Client: My target is an immunity protein 52 domain-containing protein: MDAHHLVPWFPAWGVRFSEPVKNVFSVVSIINEWRPSNRWMVLAYEAAASEVHLWTAWYSLRRSEASGDMVAKTPDAEFLRLISGTRQINKAFERAGIAIDDECAWIVMLPDSELGDDFGEFTIPLESYNDATEEGIRLIEHLGGSLMANRPTPTASGLRRIGSECLENANTSEIEDLFLSHLALSDLR

The starting minibinder is: MENELKIYSSKDLTEEDKERIKELAEGELEEGVKEVIKLAKESPKPVRFIHYFMDYYFKYVKN

Structure prediction before any mutation:
Amino acid sequence: MDAHHLVPWFPAWGVRFSEPVKNVFSVVSIINEWRPSNRWMVLAYEAAASEVHLWTAWYSLRRSEASGDMVAKTPDAEFLRLISGTRQINKAFERAGIAIDDECAWIVMLPDSELGDDFGEFTIPLESYNDATEEGIRLIEHLGGSLMANRPTPTASGLRRIGSECLENANTSEIEDLFLSHLALSDLR
Amino acid sequence: MENELKIYSSKDLTEEDKERIKELAEGELEEGVKEVIKLAKESPKPVRFIHYFMDYYFKYVKN
Repeated sequence: MDAHHLVPWFPAWGVRFSEPVKNVFSVVSIINEWRPSNRWMVLAYEAAASEVHLWTAWYSLRRSEASGDMVAKTPDAEFLRLISGTRQINKAFERAGIAIDDECAWIVMLPDSELGDDFGEFTIPLESYNDATEEGIRLIEHLGGSLMANRPTPTASGLRRIGSECLENANTSEIEDLFLSHLALSDLR
Repeated sequence: MENELKIYSSKDLTEEDKERIKELAEGELEEGVKEVIKLAKESPKPVRFIHYFMDYYFKYVKN
């Protein structure tokens, strides 16, 4: 069994748009209209590196929500900021938000489960996860797109998109490490 | 069939893990981040290592 079966799926679903994005606001407006809450959002396809990457960003978001020190005003913007590796909200949307000519994206649900002082076992009821999957598919249908079977993988182009870079021959693991470093240092840049 | 999806399955970092993570957080930050990611990737619970490092850093080192 390979390594990605050791970390459960993050609640994110790949959408392939019927045509490349012509107008970012049109896509965002559809999501905003139909999403049940601001815990549903769209993320640039290449900005997600792995299940570990997304769960790490999410845990940082929940910690900041619990302590009242989010940089952004809303959880969706804070998630983009953390992945973008910056304190600057405009750069967060520029780097990790969808852009003109994008062909794919992630529809993301940000769980609002409570965290304690120490991160112990964290679980999501399977029924709640299945409900989120159904909502993700519904949102994809509103976009007129199709559900992708892919899971997030790190790429050098994705790393550049979020404002970082790697050596020419960096392997997948090294690229993922750089995504994680970029996230971990987000409050200092 | 399980009723719950487990994200990570360790209740505890060992006391040894916690001490190492604190040491890394108190040193040079970028080097500490690289090292904690390395330790995390050797563990079945990588998110836990990274988040303990970040929590400790922001609570006790940054301020």

How does it sit?

Consultant: Its strand pairs with a target strand, binder L5 and I7 making backbone hydrogen bonds to target I124 and F122. Its second helix lies along target residues D177 to R189, and its third meets target V52, T56 and R63. All structures and outcomes here are computed, not measured.

Client: What happens with V47L, R48S and H51F in the third helix?

Consultant: Predicted affinity rises sharply, and all three substitutions carry forward. Where valine touched only target V52, leucine also reaches V7 and W55. Phenylalanine keeps histidine's contact with target T56 and adds W55 and Y59. Binder position 48 makes no steady contact either way. Fuller coverage of this hydrophobic patch probably helps, though no single substitution can take the credit.

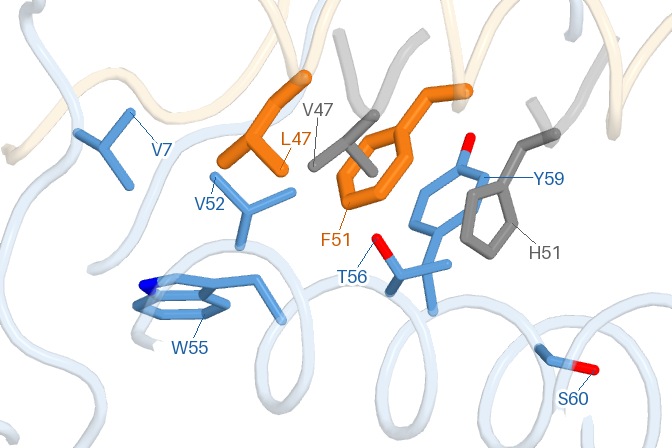
H51F and V47L near target V7, V52, W55 and Y59, with old side chains gray, new ones orange and target residues blue. These views use one predicted model apiece and draw its polar contacts as dashes; the discussion ignores those that don't recur across predictions.

Client: And P46L, F51V and M54H on top of that?

Consultant: That candidate comes out behind in the prediction. Valine loses the ring's contacts with target W55 and T56. Binder position 46 shifts from target V7 to V52, and position 54 from target Y59 and S60 to T56 and A184. Losing the aromatic ring is one plausible cause.

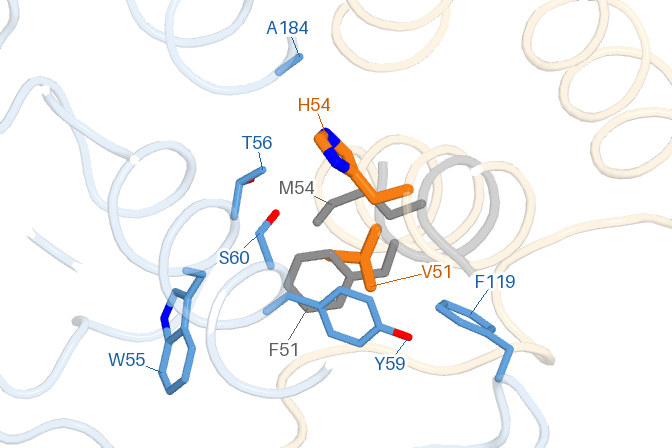
M54H and F51V near target W55, T56, Y59 and A184.

Client: What about E4Q, I50Y and D55E?

Consultant: They are predicted to be tolerated, but are not kept. Glutamine preserves the hydrogen bond to target T123, and glutamate the salt bridge to target R63, as conservative changes might. Tyrosine trades target T56 for V52 and L180.

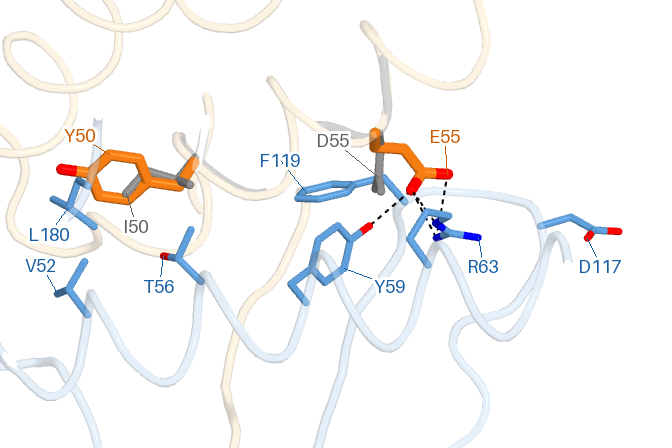
D55E and I50Y near target V52, T56, R63 and L180.

Client: Y52L alone?

Consultant: Predicted affinity holds steady, so tyrosine stays. Both side chains rest against F119 in a target loop, suggesting that this third-helix contact needs neither a ring nor a hydroxyl.

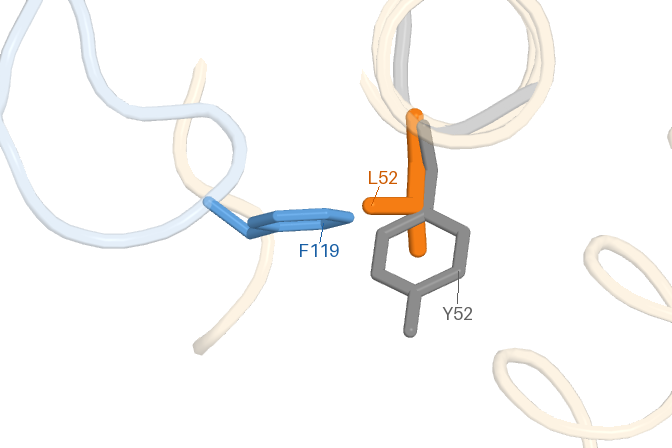
Y52L beside target F119.

Client: How do S10M, L47I and M54Q fare?

Consultant: They are predicted to be severely damaging. In the best design so far, binder S10 hydrogen-bonds to the backbone of target F119 and G120, a role that suits methionine poorly. Isoleucine branches differently beside target W55, and glutamine brings polarity near target Y59. The candidate cannot be placed reliably, so these are only possible causes.

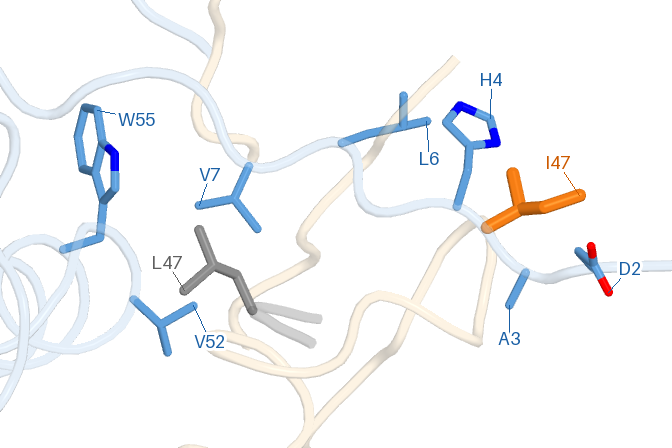
L47I, overlaid on the earlier design's pose, near target V7, V52 and W55.

Client: And K59Y, late in the third helix?

Consultant: Predicted affinity falls steeply. Lysine forms a salt bridge with target D118, which neutral tyrosine cannot replace. Yet the Y52L candidate loses that bridge at no predicted cost, and with tyrosine's placement uncertain, the contacts do not explain the drop.

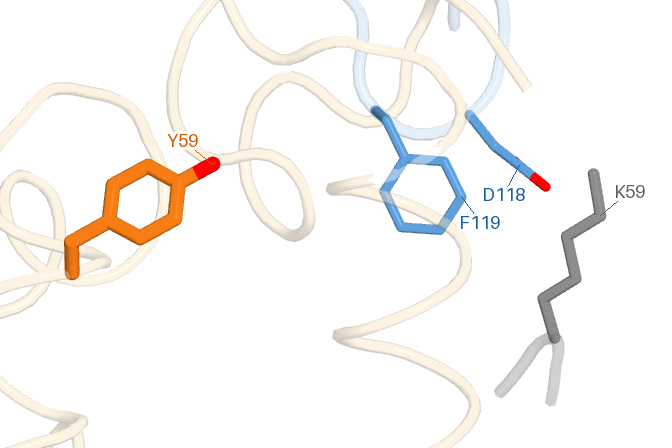
K59Y, overlaid on the earlier design's pose, near target D118 and F119.

Client: What do E2Q and L47F do?

Consultant: This candidate comes out far behind in the prediction, with no dependable docking arrangement. Binder E2 only grazes target L126, whereas binder L47 nestles among target V7, V52 and W55. A poorly fitting ring is therefore the likelier cause.

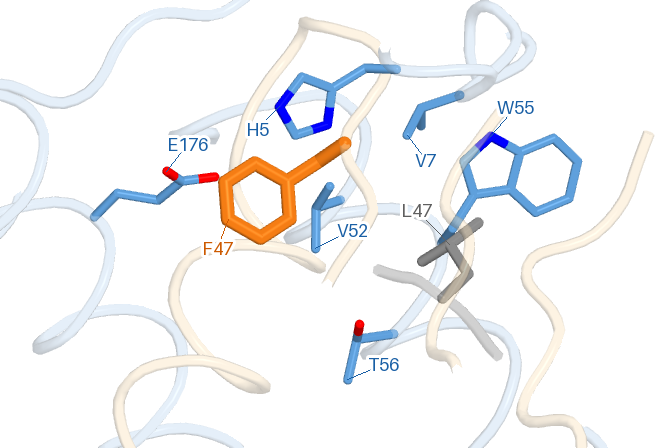
L47F, overlaid on the earlier design's pose, near target V7, V52 and W55.

Client: What about L5I in the strand?

Consultant: It is predicted to be advantageous and joins the best design so far. Isoleucine keeps the backbone bond to target I124 and the contact with P8, while adding L126 and Y129. Its branched shape suits strands and appears to fill this hydrophobic spot better.

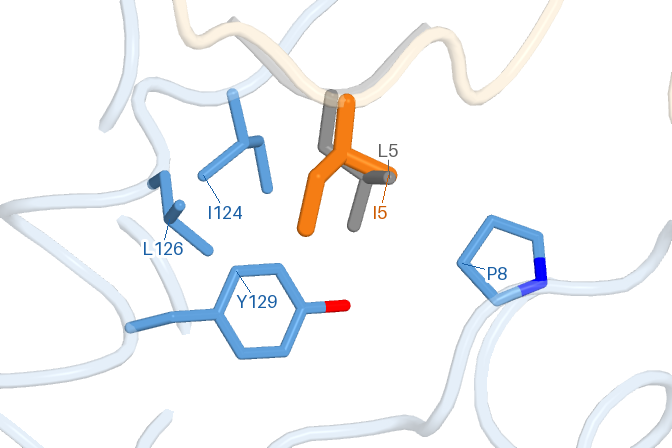
L5I among target P8, I124, L126 and Y129.

Client: S9T with L29F?

Consultant: Predicted affinity falls. Threonine, in the strand, still touches target E121, and phenylalanine, in the second helix, still meets target L185 and L188. Added bulk may fit less comfortably, but the unchanged partners give no clear explanation.

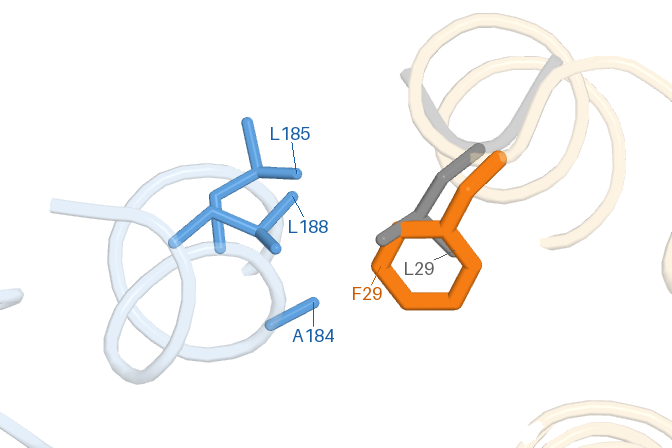
L29F near target A184, L185 and L188.

Client: And Y8F with L29N?

Consultant: The pair comes out level in the prediction and is set aside. Phenylalanine keeps the strand pairing with target F122 and adds packing against Y59, L115 and F119. Polar asparagine lets go of target L185 and L188. A gain may be offsetting a loss.

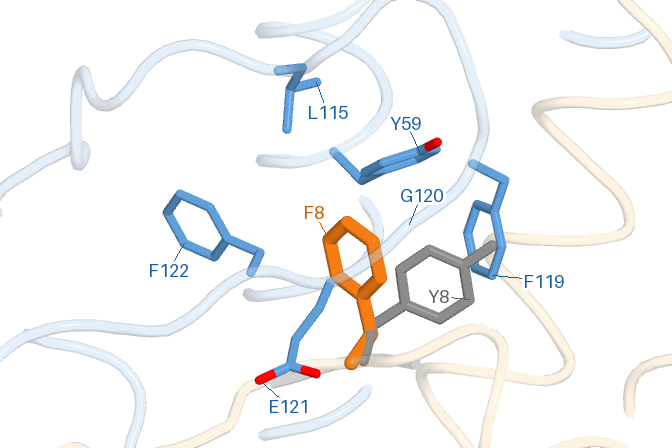
Y8F near target Y59, L115, F119 and F122.

Client: How does I37H do in the second helix?

Consultant: It is predicted to be tolerated, though isoleucine stays. Histidine retains target L180 but loses D177, and binder K41 loses a salt bridge to target E176. Those particular contacts seem dispensable here.

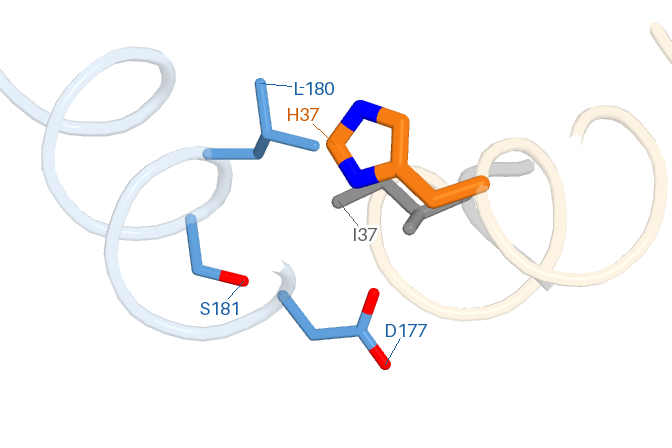
I37H near target D177, L180 and S181.

Client: And E4L together with L47Y?

Consultant: Predicted affinity falls a long way, and the candidate's position on the target is uncertain. Leucine cannot make the side-chain hydrogen bond that binder E4 forms with target T123. Tyrosine brings a large, polar-tipped ring to where binder L47 meets target V7, V52 and W55. Isoleucine, phenylalanine and tyrosine there all accompany steep drops, suggesting that leucine's shape matters, although each comes with other substitutions.

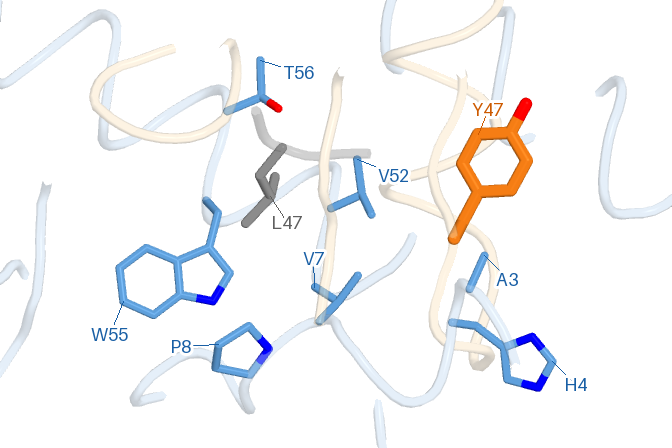
L47Y, overlaid on the earlier design's pose, near target V7, V52 and W55.

Client: What about K45H and F58E?

Consultant: They come out ahead in the prediction, and both carry forward. Binder loop position 45 has no steady target contact before or after. In the third helix, phenylalanine only brushed target S60 and D187; glutamate lies against target L188, which binder M54 now reaches too. That packing may outweigh the unfavorable pairing of glutamate with acidic target D187, but neither substitution is isolated.

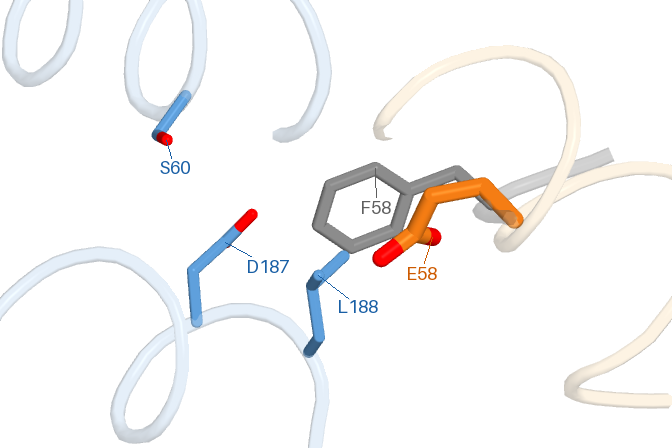
F58E near target S60, D187 and L188.

Client: How does I37Y fare?

Consultant: It is predicted to be damaging. Isoleucine touches target D177, L180 and S181; tyrosine keeps only L180, adding a hydrogen bond to its backbone. Along the same helix, binder E30 loses its salt bridge to target R189, and binder V33 its contact with target L185. Since the smaller histidine is tolerated, tyrosine's bulk may be nudging this helix out of place.

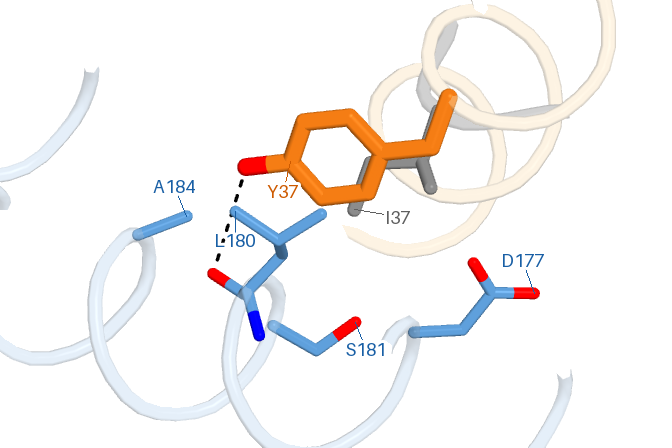
I37Y near target D177, L180, S181 and A184.

Client: And N3T, in the loop before the strand?

Consultant: Predicted affinity is essentially unchanged, so asparagine stays. Both residues make a backbone-to-backbone hydrogen bond with target L126, which probably explains why the side chain matters little.

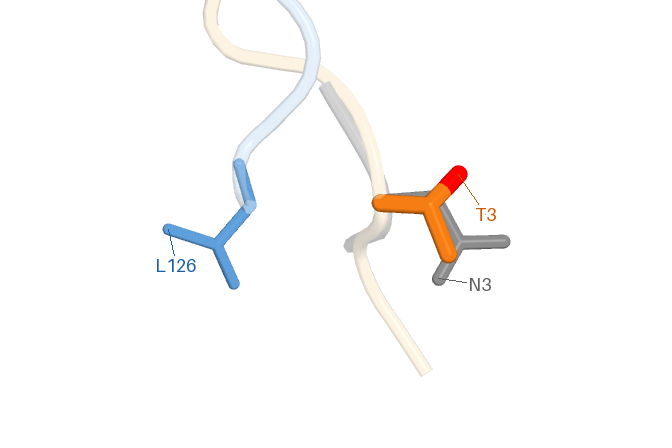
N3T beside target L126.

Client: Which design is best overall?

Consultant: The one carrying L5I, K45H, V47L, R48S, H51F and F58E, which comes out far ahead of the start in the prediction and has a confidently modelled interface. Its sequence is: MENEIKIYSSKDLTEEDKERIKELAEGELEEGVKEVIKLAKESPHPLSFIFYFMDYYEKYVKN

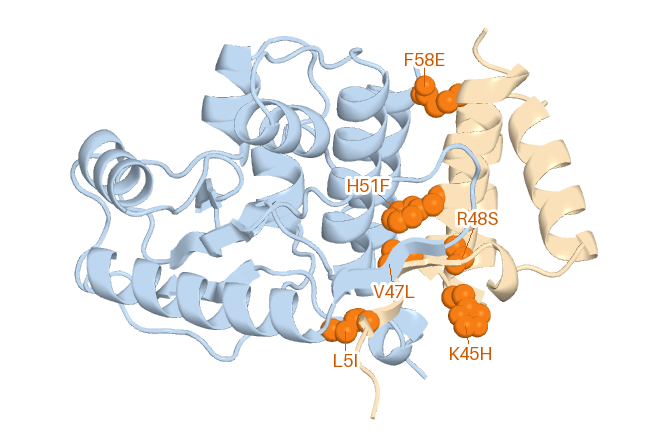
The whole final complex, with the target pale blue, the binder pale orange and side chains that differ from the start as orange spheres.

Client: So what does this target want from a binder?

Consultant: The predictions favor a binder strand paired with target F122 and I124, with isoleucine at binder position 5 against target P8, L126 and Y129. In the third helix, they favor leucine at 47 and phenylalanine at 51, covering the hydrophobic patch around target W55, while either acidic residue at binder position 55 keeps the bridge to target R63. In the second helix, moderately sized side chains such as L29 and I37 appear to suit the target surface from L180 to L188.

They disfavor tyrosine at binder positions 37 and 59, each shown on its own. With less certainty, because the substitutions come in groups, they also argue against isoleucine or an aromatic ring at binder position 47, valine at 51, phenylalanine at 29 and methionine at 10.